# Reshaping a minibinder against an MmcQ/YjbR family protein

The target is an MmcQ/YjbR family DNA-binding protein from Lactobacillaceae, and the binder is a helical miniprotein of 83 residues.

Target sequence: MQLAELVELVVDHTDGYECFPFNKPTRHEKIIWHVVKHQSNDKIIAMVFEKDDELLIDLKLTIEHGQQMRLIRGVEPGFHMNKEHWNTVYVNATDLTVNELINMIKESAELTI

Starting binder: SEELKRARARELAERLIEAARESGDPEIEYYVKEAKDMHEDGLSVDALLSLLADIAAADPEMMRIFKRLYVEFKERVAADEAQ

Predicted complex (target, then binder):
């Protein structure tokens, strides 16, 4: 899965919109974050980024659900986010199914209202 | 504690917003406010501080202020952990 496809997946299953809060054309940008926020309240649903040629997404889950999902290969405590609720998925290396990923995206949107 | 560390990082961001406002730098003020809001939404302390450094780097005076606030942040966190 490519980065643009992952962002589209998040937007298509939520009320989200993609933004780049820190990447204007006129800046020296060291930070490339594809942030998906709720249209309704501007809270973060997901953060999509690449690291070491891996495609990564940060998603919020309940603490208990996150602990269960972290038993799956390619689901780790959140990078760049608070690790109690936020989880990082290595999208192209995980044993998660696409349906499981979509369910996590929907939960992240529900928990961030 | 992590809760106290987050509060200290929020204070740093707030002081950086004030400094940007006083220097008449509305672009830096905007981005620091965005970073602070992301921190309240769950961005970690380490990610917030790295982001604030990148934002402040756009202006040498703002970077100088950030470095001073970061030293103070570290001192406060160290003092909190010693209690």
């Amino acid at each position: 899965m490519q980065l643009a496809e992952l962002v589209e997946l998040v937007v298509d299953h939520t009320d989200g919109y993609e933004c780049f809060p820190f990447n204007k054309p006129t800046r020296h940008e060291k930070i490339i974050w594809h942030v998906v926020k709720h249209q309704s309240n501007d809270k973060i649903i997901a953060m999509v980024f690449e690291k070491d040629d891996e495609l990564l997404i940060d998603l919020k889950l309940t603490i208990e659900h996150g602990q269960q999902m972290r038993l799956i290969r390619g689901v780790e405590p959140g990078f760049h986010m608070n690790k109690e609720h936020w989880n990082t998925v290595y999208v192209n290396a995980t044993d998660l199914t696409v349906n499981e990923l979509i369910n996590m995206i929907k939960e992240s949107a529900e928990l961030t209202i | 504690s992590e809760e106290l560390k987050r509060a200290r990082a929020r204070e740093l961001a707030e002081r950086l917003i004030e400094a940007a406002r006083e220097s008449g730098d509305p672009e830096i003020e905007y981005y620091v406010k965005e970073a602070k809001d992301m921190h309240e939404d769950g961005l970690s302390v380490d990610a917030l501080l790295s982001l604030l450094a990148d934002i402040a780097a756009a202006d040498p005076e703002m970077m100088r202020i950030f470095k001073r606030l970061y030293v103070e942040f570290k001192e406060r966190v160290a003092a909190d952990e010693a209690q």

The site combines loops and strands. Target residues P21, F22, W33, I44 and M81 offer nonpolar surface, with K24, K37, K43, H80 and N82 adding polar groups. The binder meets them with helix 2, helix 3 and the loop between the two.

All structures and binding effects described here are inferred by computation, not observed in experiments. Each mutant is made from, and compared with, the best design so far, called the working design.

## 1. L43S

Binder L43, in the connecting loop, rests against target W33 and M81. Changing it to serine has a negative predicted effect, and the mutant cannot be placed reliably on the target. A small polar side chain probably leaves this nonpolar patch poorly covered, so leucine stays.

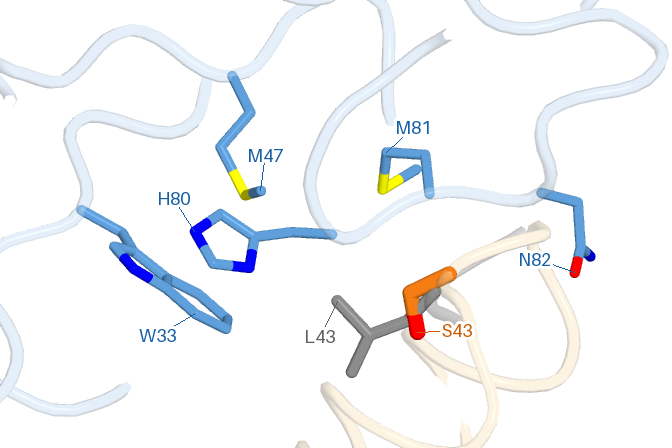
L43S is laid onto the working design's pose, with the old side chain gray, the new one orange, and target W33, M47, H80, M81 and N82 blue. Dashes in these pictures mark polar contacts in a single prediction; the discussion ignores those that don't recur across predictions.

## 2. R6N and E34R

Binder R6 on helix 1 grazes target N82, while E34 on helix 2 lies against target F22 and forms a salt bridge with K37. The predicted effect is neutral, and neither change is kept.

N6 makes no lasting contact. R34 touches target P21 and puts a positive charge near K37. That this is tolerated suggests the original salt bridge is not essential.

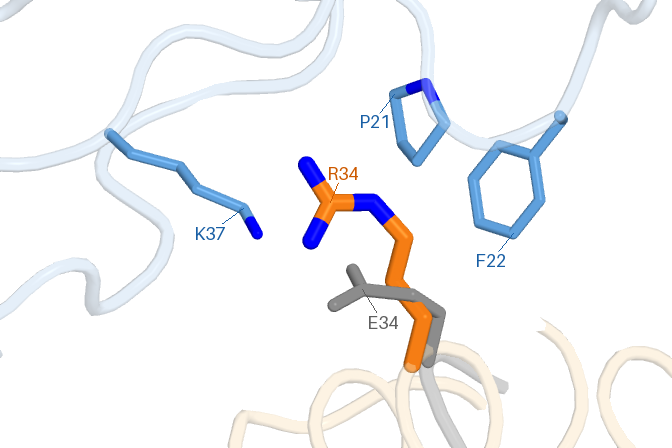
E34R is shown with target P21, F22 and K37.

## 3. E34I and L51Y

This mutant replaces binder E34, the partner of target F22 and K37, and L51 on helix 3, which contacts target F22 and W33. Together the changes have a negative predicted effect and are dropped.

No dependable bound arrangement emerges. Tyrosine may crowd the target's aromatic rings, or isoleucine may sit poorly beside a lysine, but the two possibilities cannot be separated.

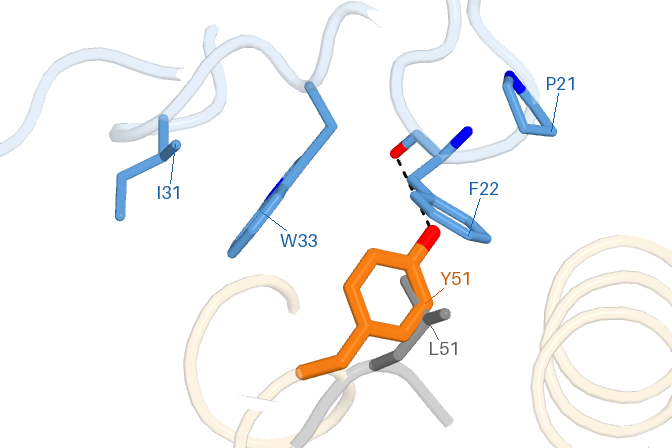
L51Y is shown with target P21, F22, I31 and W33.

## 4. D54S

Binder D54 on helix 3 only brushes target R27. With serine there, the predicted effect is neutral, and aspartate remains. The mutant's placement is uncertain, so its contacts offer no explanation, although a marginal contact may leave little to lose.

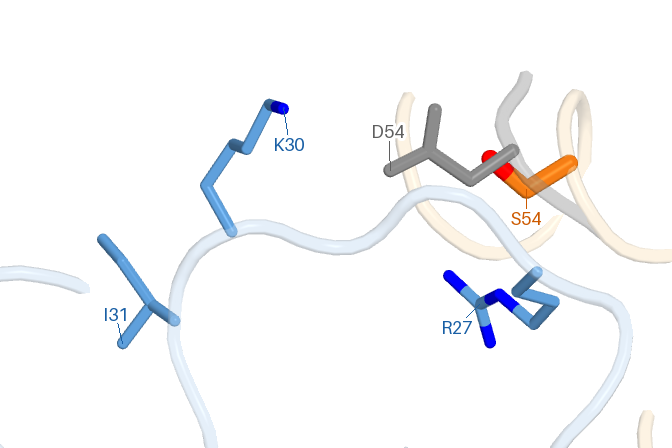
D54S is shown with target R27, K30 and I31.

## 5. Y31E and G42T

Binder Y31 on helix 2 leans on target F22 and K24, and G42 in the loop shares a backbone hydrogen bond with target N82. The pair's predicted effect is neutral, so the working design stands.

The binder shifts. E31 forms a salt bridge with target R27, and T42 keeps the backbone bond while reaching target I44, M81 and W86. Binder E34 gains a salt bridge with target K24 but leaves F22, and binder D41 trades its packing against target K43 and I44 for a hydrogen bond to W86. Gains and losses plausibly cancel.

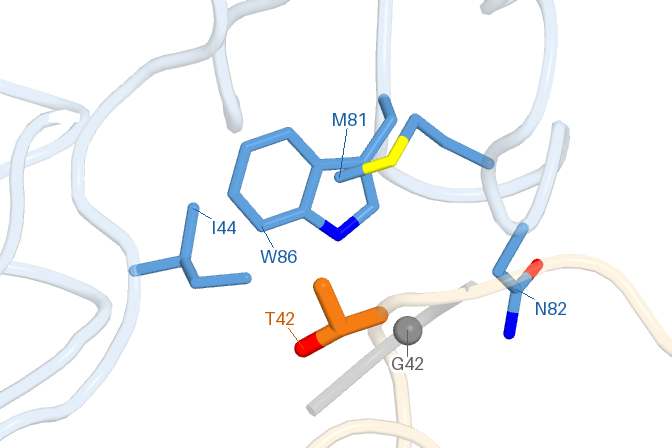
G42T is shown with target I44, M81, N82 and W86.

## 6. L51K

Lysine replaces binder L51, which sits against target F22 and W33. The predicted effect is neutral, and leucine is retained.

K51 still touches target F22 and forms a salt bridge with E29, but it loses W33, and binder E34 slips off F22. Lysine can pack with its carbon chain while pairing its charged tip, which may offset the lost nonpolar contact.

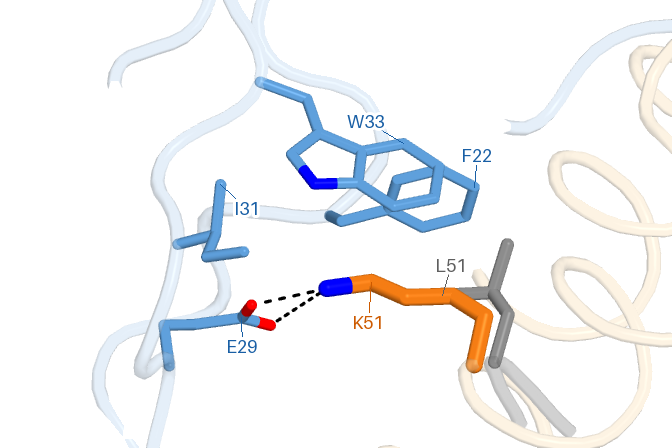
L51K is shown with target F22, E29, I31 and W33.

## 7. A35L and I55Y

Binder A35 on helix 2 contacts target F22, which I55 on helix 3 just reaches. Enlarging both gives a neutral predicted effect, and the mutant is set aside.

L35 stays against target F22, while Y55 skims R27. Binder E34 loses target F22 and binder L43 loses target W33, so the added bulk seems to displace existing packing without extending it.

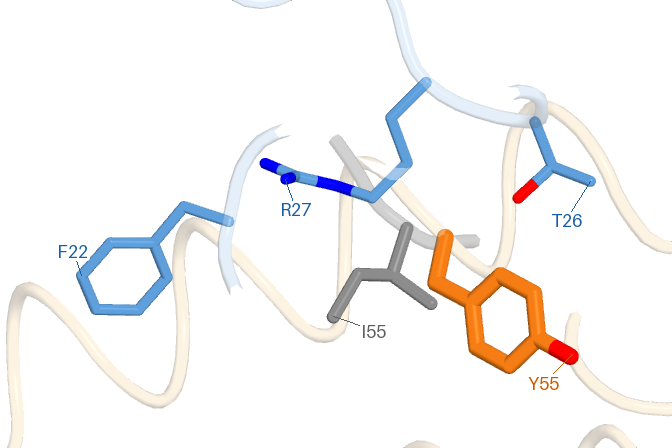
I55Y is shown with target F22, T26 and R27.

## 8. R6M

Binder R6, in faint contact with target N82, becomes methionine. The predicted effect is neutral, and the change is not adopted. M6 touches N82 just as lightly. Together with mutant 2, this suggests that position 6 is too peripheral to matter much.

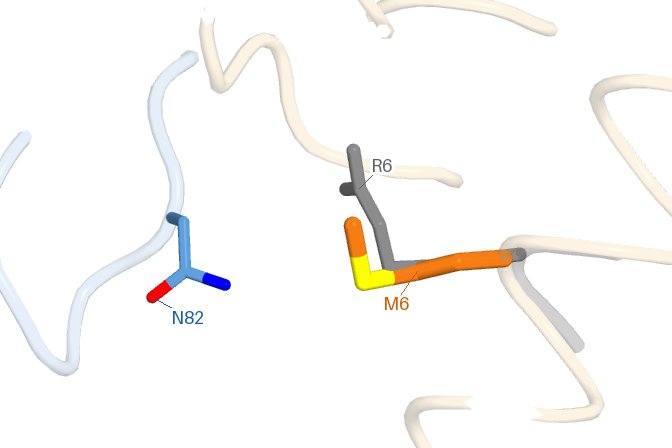
R6M is shown with target N82.

## 9. D41L and L43V

Binder D41, at the end of helix 2, lies against target K43 and I44, and binder L43 covers target W33 and M81. Here the predicted effect is negative, and both changes are discarded.

The mutant has no well-defined position on the target. Valine, like serine in mutant 1, is shorter than leucine, so position 43 may need reach as well as nonpolar character. D41L could also contribute.

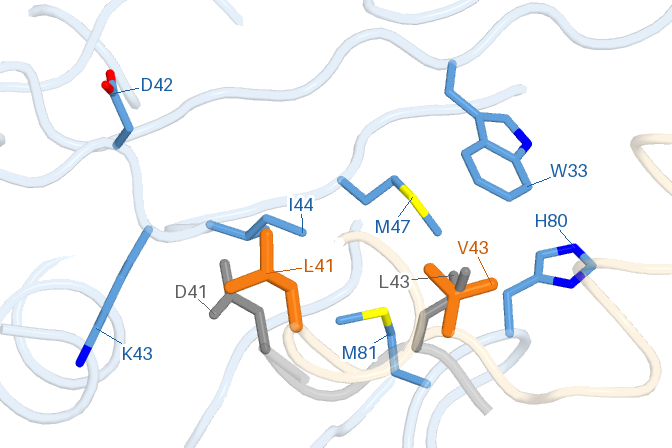
D41L and L43V are laid onto the working design's pose, near target W33, K43, I44 and M81.

## 10. Y31F and E34N

Binder Y31 contacts target F22 and K24, and binder E34 contacts target F22 and K37. Changing both produces a negative predicted effect, so neither change goes forward.

The mutant lacks a hydroxyl and a negative charge, and asparagine is less suited to helices than glutamate. With no trustworthy model of the complex, however, the cause is unresolved, especially as both positions accept other changes in mutants 2 and 5.

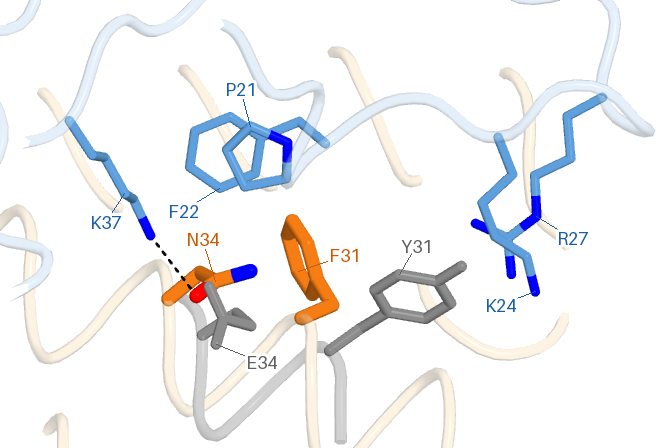
Y31F and E34N are shown with target P21, F22, K24, R27 and K37.

## 11. A35W and D54Q

Binder A35 sits against target F22, and binder D54 lightly touches target R27. The predicted effect of this pair is negative, leaving the working design as it is.

The new contacts cannot be assigned with confidence. Since position 54 tolerates serine, an oversized tryptophan beside target F22 is the likelier cause, though no mutant tests it alone.

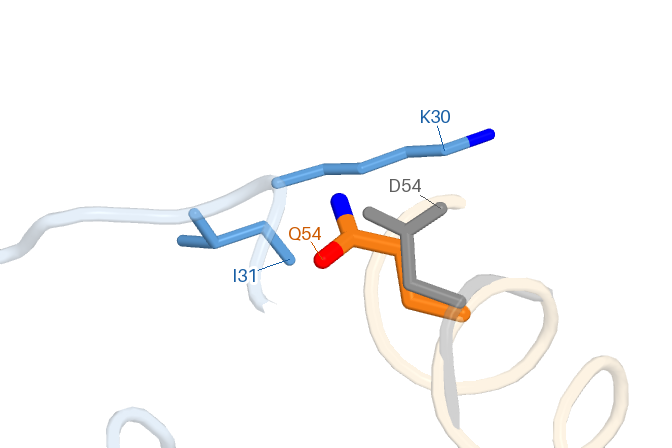
D54Q is laid onto the working design's pose, with target K30 and I31.

## 12. A47F

Binder A47 on helix 3 contacts target H80. Phenylalanine here has a strongly positive predicted effect, and this mutant becomes the working design.

F47 keeps target H80 and also reaches F22 and W33, probably filling space among these rings that a methyl group leaves open. The binder shifts as well: its L43 moves from target W33 to F22, its L51 meets target R27, and its E34 leaves target F22 and K37 for a salt bridge with K24.

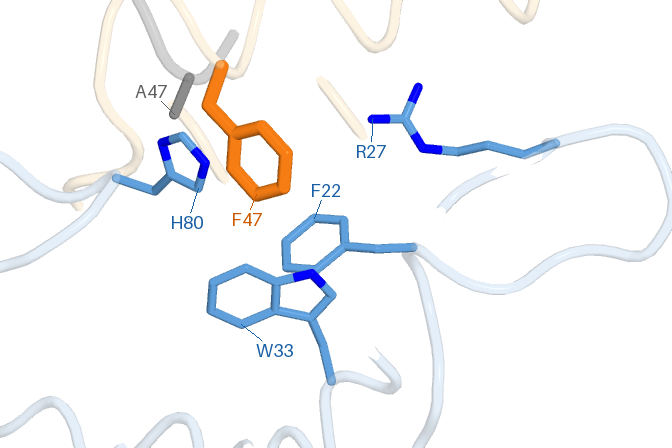
A47F is shown with target F22, R27, W33 and H80.

## 13. A35L and A58E

In the shifted pose, neither binder A35 on helix 2 nor A58 on helix 3 has a consistent target contact. The predicted effect is large and positive, and both changes join A47F in the working design.

L35 reaches target F22, while E58 forms a hydrogen bond with target T26 and a salt bridge with R27. Binder Y31 gains a hydrogen bond to the backbone of target P21, and binder L43 meets target M47, although binder L51 leaves R27.

The longer side chains appear to span gaps with matching chemistry, nonpolar against aromatic and acid against base. Neither can take sole credit. A35L also appears in neutral mutant 7, so any benefit it brings may depend on the pose or the accompanying changes.

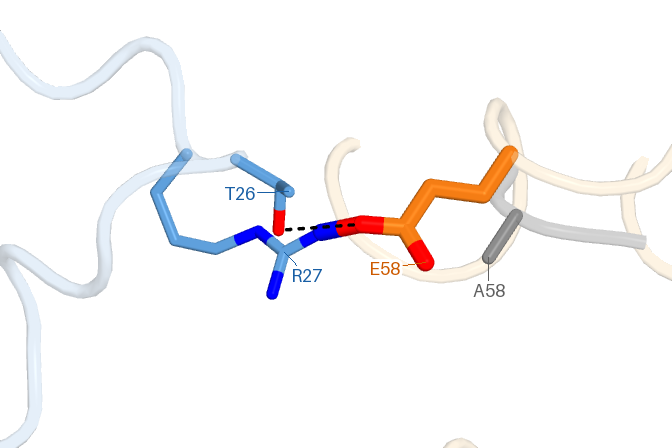
A58E is shown with target T26 and R27.

## 14. V32A

Binder V32 on helix 2 has no persistent contact with the target. Trimming it to alanine has a strongly negative predicted effect, so valine stays.

A32 makes no steady contact either, yet binder E58 loses its bonds to target T26 and R27, and binder D54 approaches the like-charged target E29. Valine may support the packing that holds the binder's helices in register.

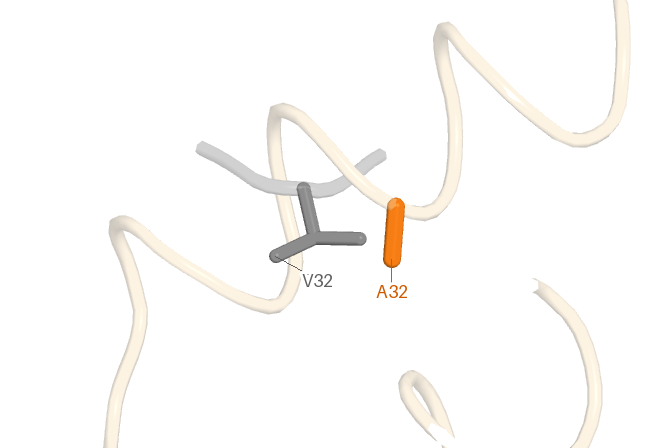
V32A is shown with the old binder laid onto the new pose and no target residue near enough to draw.

## 15. I55Y

Binder I55, which now rests against target R27, becomes tyrosine. The predicted effect is large and negative, and the change is rejected.

Y55 finds no stable target partner. The salt bridges from binder E34 to target K24 and from binder E58 to target R27 disappear, as does the contact of binder L43 with target M47. The same change is tolerated alongside A35L in mutant 7, where position 55 is marginal. The ring probably fits poorly once this part of helix 3 engages the target.

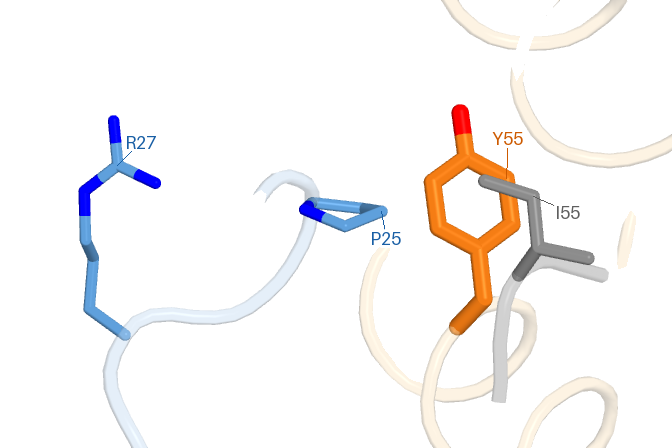
I55Y is shown with target P25 and R27.

## 16. L4R

Binder L4 on helix 1 makes no regular contact with the target. For arginine at this position the predicted effect is strongly negative, and leucine is kept. No reliable complex is obtained, so contacts do not explain the result, though a disturbance of the binder's own fold is possible.

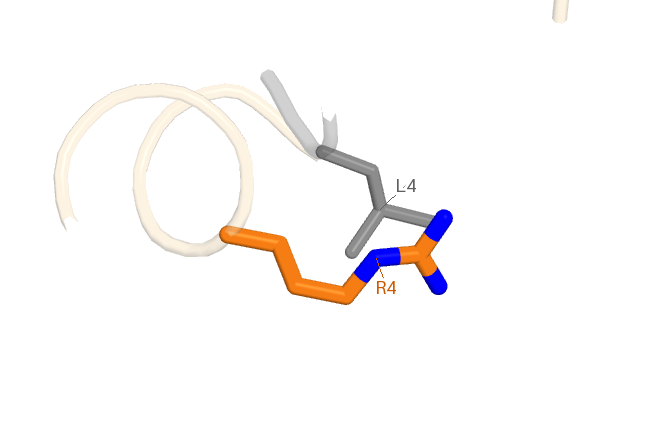
L4R is shown with no target residue near enough to draw.

## The resulting design and what the target favors

The best design is mutant 13, carrying A35L, A47F and A58E. Their combined predicted effect relative to the start is strongly positive, and the interface is modelled with confidence.

Final binder: SEELKRARARELAERLIEAARESGDPEIEYYVKELKDMHEDGLSVDFLLSLLADIAAEDPEMMRIFKRLYVEFKERVAADEAQ

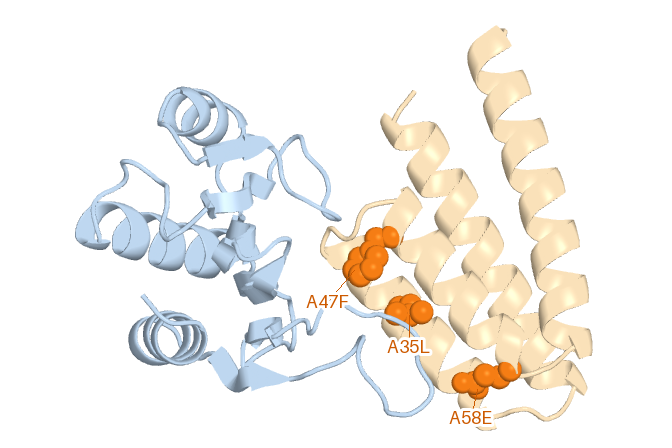
The whole final complex is shown with the target pale blue, the binder pale orange, and the side chains from A35L, A47F and A58E as orange spheres.

The predictions favor a nonpolar center built around target F22. The clearest preference is for an aromatic ring at binder position 47, where phenylalanine also meets target W33 and H80. Binder L35, M38, L43 and L51 surround F22 with medium-sized nonpolar side chains, while binder G42 and S44 form backbone hydrogen bonds with target N82 and H80, respectively.

Around this center, the predictions favor acidic side chains facing the target's basic loop residues: binder E34 pairs with target K24, and binder D54 and E58 with target R27. Binder Y31 and I55 also lie against R27, and the tyrosine bonds to the backbone of target P21.

They argue against shortening binder L43, placing tyrosine at 55 once helix 3 is engaged, and, less certainly, placing large aromatics at 35 or 51. They also favor keeping the nonpolar binder residues V32 and L4, which seem to matter even without steady contact with the target.